Designing a minibinder against a Halieaceae thioredoxin

A histidine lying between two closely spaced cysteines marks the site considered here, on the thiol-disulfide isomerase and thioredoxin from Halieaceae. All structures and binding effects described below come from computation, and none has been measured.

Target sequence: MAQPILYSTPACHLCELAEGLLLEAARATVPGLVWRVVDISGDDALFERYGERIPVLCFASGAELDWPFTGEELHRALRREGLCQGPG

Starting binder, 91 residues: QNYENYPISRDEFIRLLRRAIEKAKPENRKGLEDLLEELEKVPASKLDQLKLAGYAAFLDKFIKFAEAGKPMSPLKVRVFIRNLLDYVRDQ

The two are predicted to dock like this:
Amino acid sequence: MAQPILYSTPACHLCELAEGLLLEAARATVPGLVWRVVDISGDDALFERYGERIPVLCFASGAELDWPFTGEELHRALRREGLCQGPG
Amino acid sequence: QNYENYPISRDEFIRLLRRAIEKAKPENRKGLEDLLEELEKVPASKLDQLKLAGYAAFLDKFIKFAEAGKPMSPLKVRVFIRNLLDYVRDQ
């Protein structure tokens, strides 16, 4: 089962805020939620696609959630993608 | 210098940004100059409280790439500028 990917760069305040929402979701509303953080700065194709859009949360389905999003919007996206019934 | 492990002062950061502007190709210079102008409007005490180490690391790399004759693309510089301004404005 592929994990959602948070596309980011180092030195990205909004990326930190987005991951903060994911951490809060994992602790409170979606126990067992896991994701990968991918630094796009080392990949020209990823940088072209996501650089001006980061942070972007990309699900295994291919659906994408662009910043800005709230914790509530994140939760709805996680639910739609079937992740709210995580392993824990 | 490993900026991620040590705070960088406003004055040190501004000096680093000015050095990056000196090394910038024309296509990147205007954006970095505009960034400098925006940062100079921010109260010094506020900038000194921000965690700028990661942003300083970008500028250090920018300078090194420029000195090596392999300047960073305008897209990467635009993203850096946006990331930093988002941070400063959110504080």

That histidine is the target's H13, with T9, A11, C12 and L14 nearby. A second stretch of the target contributes S41, F47, G51 and E52. The starting binder lays its fourth helix across both, from L75 to D90, while Y55 reaches in from its third helix. Every replacement is made in the binder, and each candidate is compared with the template, meaning the best design so far.

1. Q: Is L75->R predicted to strengthen or weaken binding? A: It is predicted to weaken it greatly. In helix 4, the binder's L75 rests against target F47 and E52. Arginine keeps the F47 contact but trades E52 for a salt bridge with target E48. The new charge pair apparently cannot make up for losing a compact hydrophobic side chain beside the aromatic ring. The starting design remains the template.

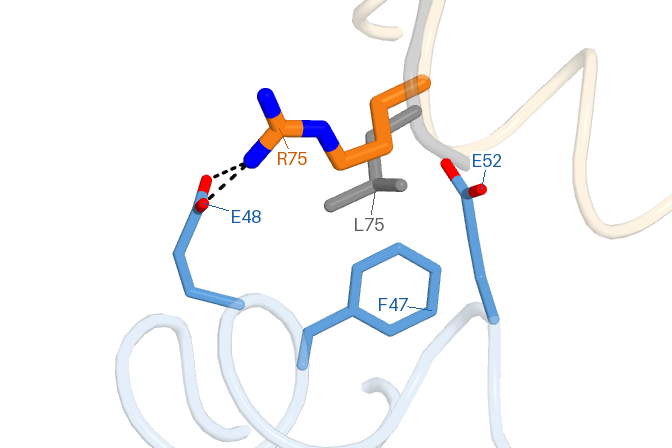
L75->R near target F47, E48 and E52, with the old side chain in gray, the new one in orange and target residues in blue. Throughout, dashed lines are the polar contacts of just the one model drawn; some don't hold up in repeat predictions, and the text doesn't count them.

2. Q: How would R78->M/N83->L change the binder's engagement with the target? A: Modelled engagement becomes much weaker. Both positions lie in helix 4. Methionine only grazes target E52, where arginine makes a salt bridge. Leucine touches target C12 and I54 but cannot form asparagine's hydrogen bonds to target T9 and the A11 backbone. Other contacts shift too. The lost polar pairings are a plausible cause, though neither replacement can be blamed separately, and both are dropped.

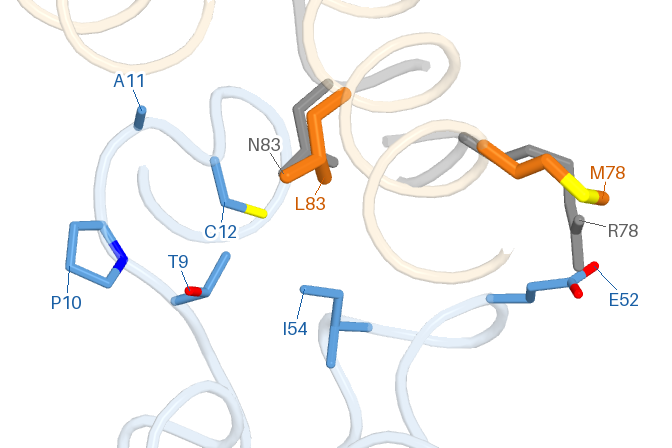
R78->M/N83->L with target T9, P10, A11, C12, E52 and I54.

3. Q: Is D86->K cause for hope, for worry or for neither? A: For worry, since binding is predicted to worsen. Lysine meets target L14 from helix 4, as aspartate does, but the binder's K76 and R82 lose their hydrogen bonds to the target backbone at S41 and E52. The longer side chain may disturb how the helix sits. The template is unchanged.

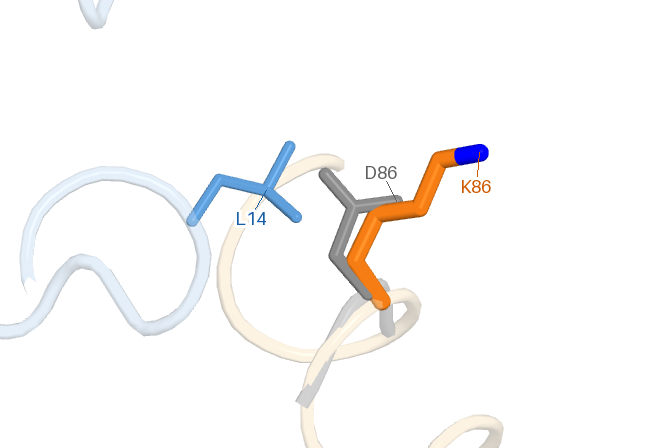
D86->K beside target L14.

4. Q: True or false: P74->S/I81->V strengthens binding. A: True, predicted binding improves. Neither helix 4 position has a lasting contact with the target, before or after. Elsewhere, binder K51 gains a salt bridge to target E16 and binder D86 reaches target H13, while binder K76 loses its hydrogen bond to target S41. Removing a rigid proline or trimming an isoleucine might let the helix settle differently, but their effects cannot be separated. This candidate becomes the template.

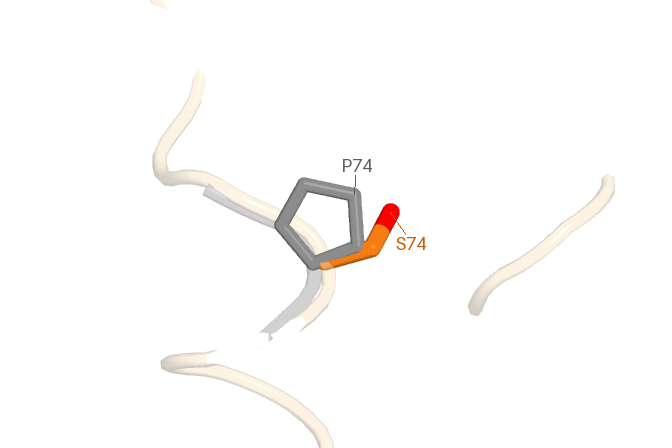
P74->S, with no target residue close enough to draw.

5. Q: Up, down or flat: where does binding go after R82->F/D86->V? A: Far down, by prediction. In the current template, R82 in helix 4 donates a hydrogen bond to the backbone of target I54. Phenylalanine has no side-chain donor and leans on target L14 instead. Valine keeps aspartate's contact with target L14 but loses H13. The missing hydrogen bond may matter, although either replacement could be responsible. Neither is kept.

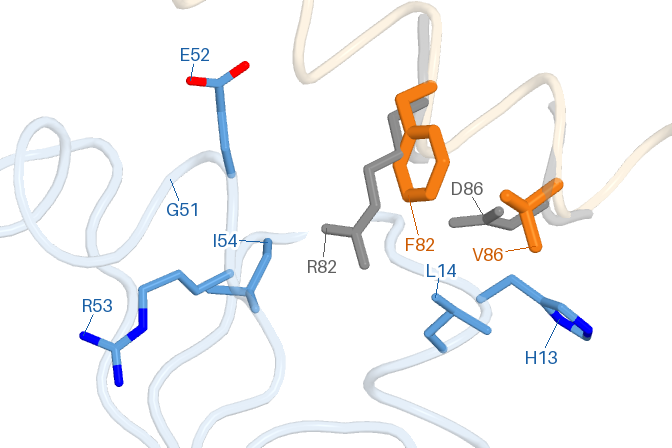
R82->F/D86->V with target H13, L14 and G51 through I54.

6. Q: What happens to affinity when K30->Q is introduced? A: Computed affinity holds about steady. This position is in helix 2, and neither lysine nor glutamine makes sustained contact with the target, so the positive charge seems to matter little to the interface. The template retains K30.

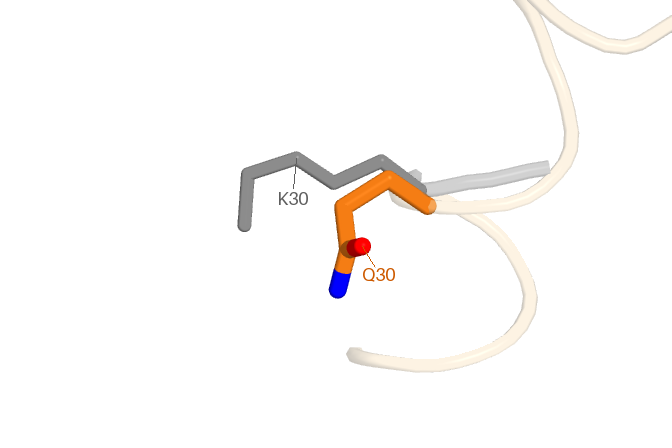
K30->Q, with no target residue near enough to show.

7. Q: Is R82->E predicted to strengthen or weaken binding? A: It is predicted to weaken it severely, and the candidate cannot be placed reliably on the target, so its contacts are unknown. Glutamate cannot donate arginine's hydrogen bond to the target I54 backbone, and it would bring negative charge close to target E52. Either could explain the result. Arginine stays.

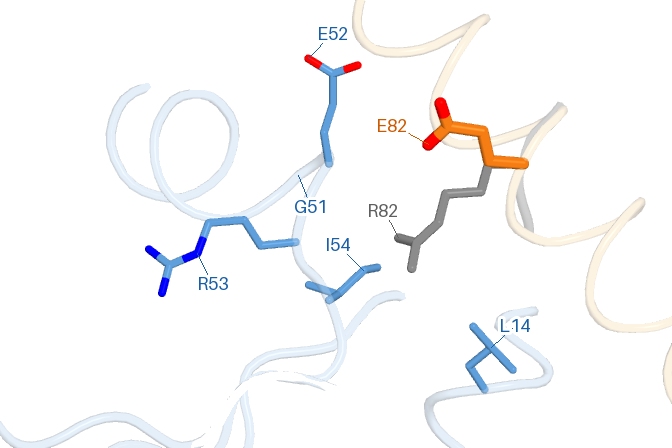
R82->E laid onto the earlier design's pose, with target L14 and G51 through I54.

8. Q: How would Q49->E change engagement with the target? A: It leaves predicted engagement essentially unchanged. Although this position shares helix 3 with the binder's K51 and Y55, neither glutamine nor glutamate consistently touches the target. The added charge presumably has little to attract or repel there, and it is not carried forward.

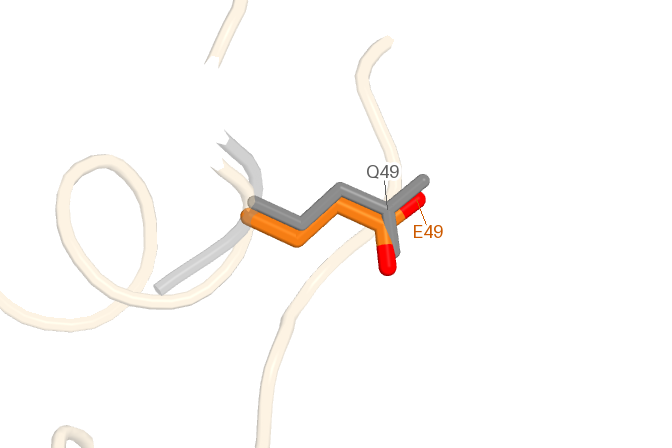
Q49->E, with no target residue within drawing range.

9. Q: Should D86->L be welcomed, feared or shrugged off? A: Feared, as binding is predicted to worsen sharply. Leucine still lies against target L14 but gives up H13. Binder K51 loses its salt bridge to target E16, while binder K76 regains its hydrogen bond to target S41. Pairing two leucines is chemically reasonable, yet the extra bulk may shift the binder on this surface. The candidate is set aside.

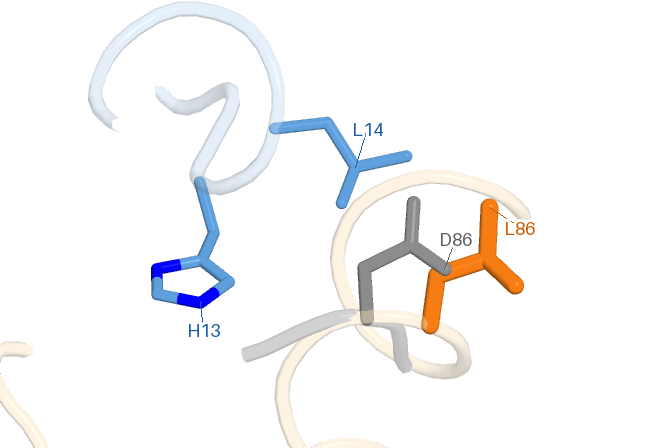
D86->L beside target H13 and L14.

10. Q: True or false: Y87->M strengthens binding. A: False; computed binding gets weaker. Near the end of helix 4, tyrosine and methionine both sit against target H13, so the contacts alone do not explain the difference. A flat, rigid ring may suit the histidine better than a flexible chain does. The template keeps Y87.

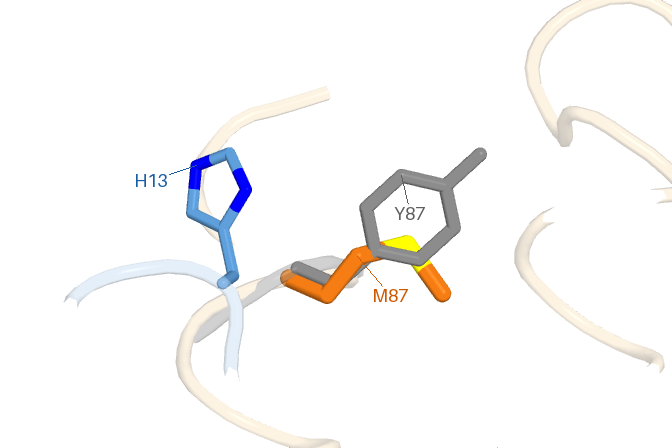
Y87->M beside target H13.

11. Q: Does binding go up, go down or stay flat after Y55->F? A: Predicted binding goes steeply down. The ring in helix 3 still touches target A11, but without its hydroxyl it cannot hydrogen-bond to the backbone of target H13. Binder D86 also loses touch with that histidine. Since the hydroxyl is the only chemical difference, it appears to be an important anchor. Tyrosine is retained.

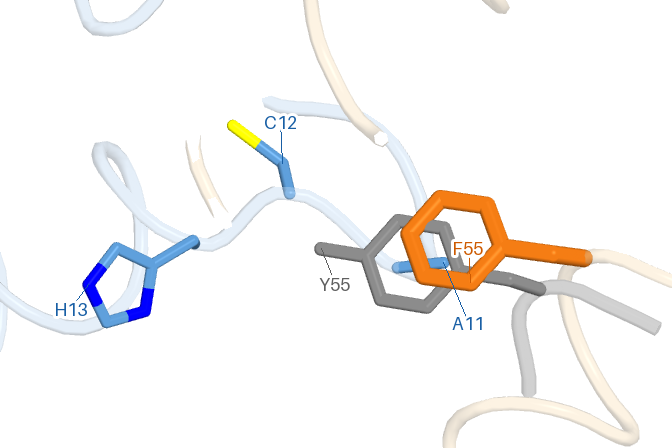
Y55->F with target A11, C12 and H13.

12. Q: What happens to affinity when I8->V/E37->A enters the binder? A: Predicted affinity falls. Position 8 is in a loop and position 37 in helix 2, and neither holds a contact with the target in either form. Even so, binder K51 and D86 part from target E16 and H13 respectively, and binder K76 bonds to target S41 again. The effect may pass through the binder's fold, but it cannot be assigned to one replacement. Both are discarded.

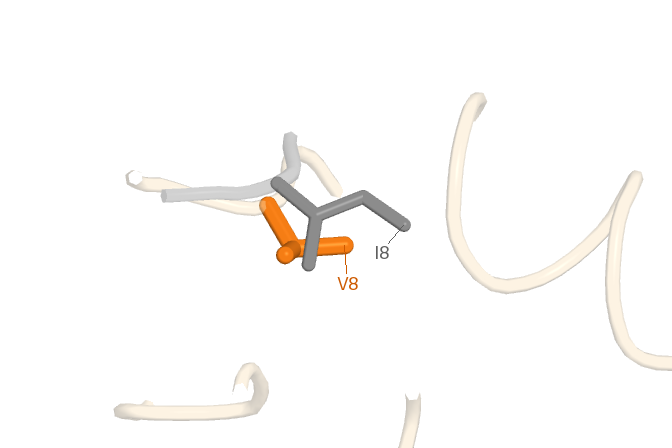
I8->V, with no target residue close enough to appear.

13. Q: Is V79->L predicted to strengthen or weaken binding? A: It is predicted to weaken it by a wide margin. Within helix 4, V79 nestles against target F47, G51 and E52. Leucine keeps F47 but exchanges the other two for target I54. Glycine lets a partner approach the backbone closely, and short valine probably fits that space better than longer leucine. The template stands.

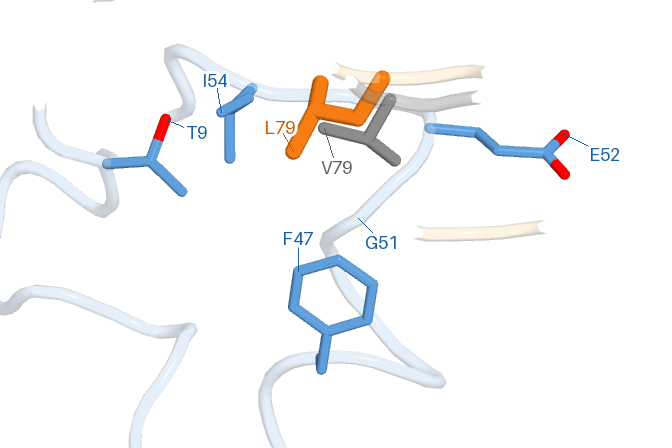
V79->L with target T9, F47, G51, E52 and I54.

14. Q: How would Y87->R change engagement with the target? A: It greatly weakens modelled engagement. Arginine abandons tyrosine's contact with target H13 and forms a salt bridge to target E16. Binder K51 loses its own bridge to that glutamate, and binder D86 loses target H13. One salt bridge thus seems merely to displace another, at the cost of ring packing on the histidine. The replacement is not adopted.

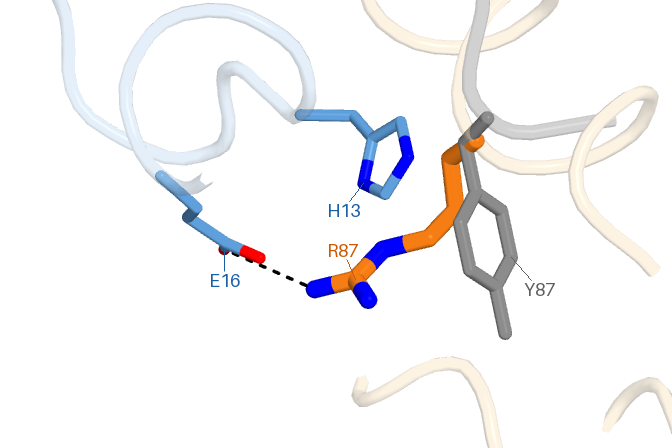
Y87->R with target H13 and E16.

15. Q: Is R82->H good news, bad news or neither? A: Bad news, with binding predicted to be far worse. Histidine only brushes target E52 and lacks arginine's hydrogen bond to the target I54 backbone. Binder V79 also slips away from target E52. Histidine can donate hydrogen bonds, so the result suggests that arginine's reach, and perhaps its charge, matter as well. R82 remains.

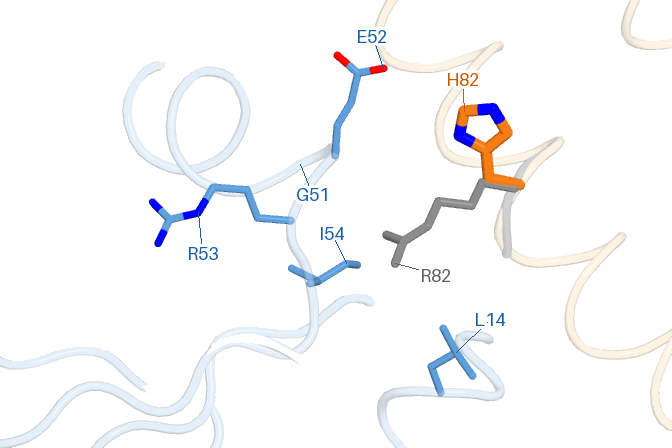
R82->H with target L14 and G51 through I54.

16. Q: True or false: D86->A strengthens binding. A: True, binding is predicted to improve. Alanine keeps the contact with target L14, loses H13 and gains no new partner, so the contacts do not account for the gain. A methyl group may suit the hydrophobic L14 without the crowding of lysine or leucine, while avoiding the cost of stripping water from aspartate. This candidate becomes the template.

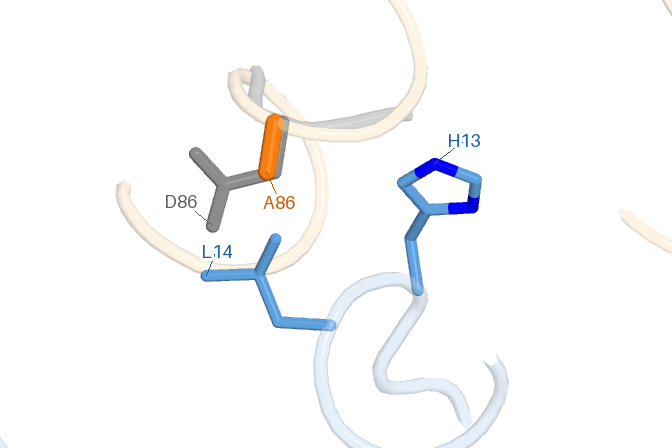
D86->A beside target H13 and L14.

17. Q: Up, down or flat: where is binding after V79->I/N83->S? A: Far down in the prediction, and no trustworthy bound arrangement emerges. In the template, V79 fits against target F47, G51 and E52, while N83 hydrogen-bonds to target T9 and touches target C12. Isoleucine might be too large, or serine too short, but there are no dependable new contacts to decide between them. Neither is carried forward.

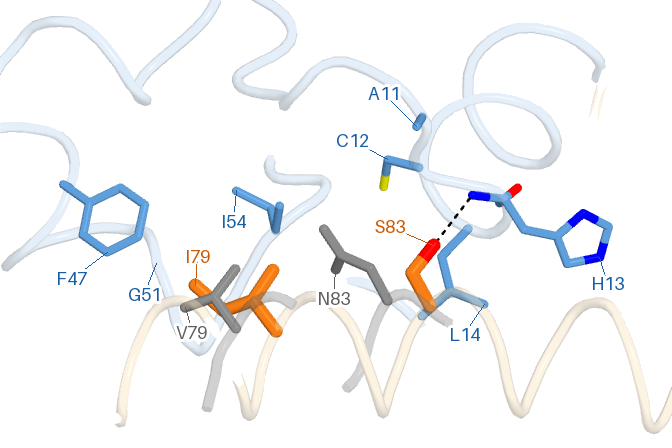
V79->I/N83->S with target A11 through L14, F47, G51 and I54.

18. Q: What happens to affinity when R78->N/V79->N is introduced? A: Computed affinity falls a long way. Binder N78 scarcely reaches target E52, so the salt bridge disappears, and binder N79 touches target I54 in place of F47, G51 and E52. Binder N83 switches from target T9 to the backbone of H13 and L14, and binder K51 loses target E16. The interface appears to rearrange once a charge and a hydrophobic contact are removed together, with each one's share unknown. The template is unchanged.

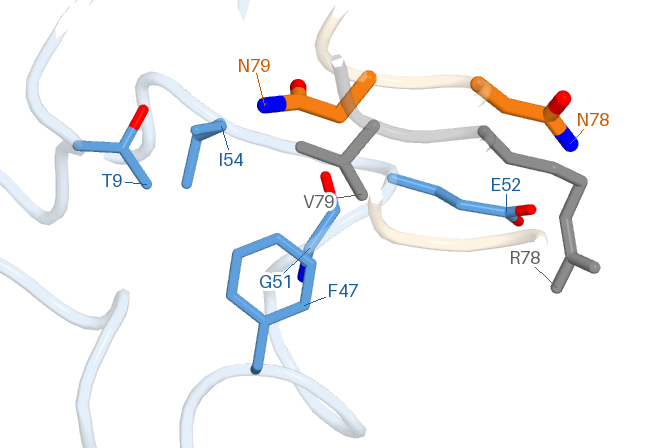
R78->N/V79->N with target T9, F47, G51, E52 and I54.

The best design overall is candidate 16, which carries P74->S/I81->V/D86->A. It is predicted to bind better than the starting design, and its interface is modelled with confidence.

Final binder: QNYENYPISRDEFIRLLRRAIEKAKPENRKGLEDLLEELEKVPASKLDQLKLAGYAAFLDKFIKFAEAGKPMSSLKVRVFVRNLLAYVRDQ

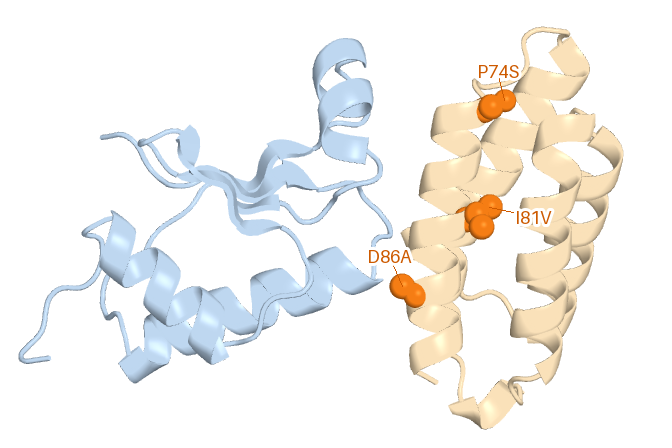
The whole final complex, with the target in pale blue, the binder in pale orange and side chains that differ from the start as orange spheres.

Around the target's histidine, the predictions favor aromatic rings and well-placed hydrogen bonds. Binder Y55 offers its hydroxyl to the target H13 backbone, while binder Y87 lies against the same residue and fares better than methionine or arginine. Facing target L14, binder position 86 does best with small, uncharged alanine. Binder N83 hydrogen-bonds to target T9, though it is only ever replaced alongside another residue. Binder D90 bonds to target H13 and binder K51 pairs with target E16, and neither is tested directly.

Along the target stretch from F47 to I54, the predictions favor leucine at binder position 75 and valine at 79, both against target F47, which binder K76 also touches. They favor arginine at 82 to reach the target backbone and, on the weaker evidence of paired replacements, arginine at 78 to pair with target E52. Binder S74 and V81 are favored together, apparently indirectly. The changes to avoid, by prediction, are adding bulk at binder positions 79 or 86, removing the donors at 55 or 82, and trading the packing at 75 or 87 for a new salt bridge.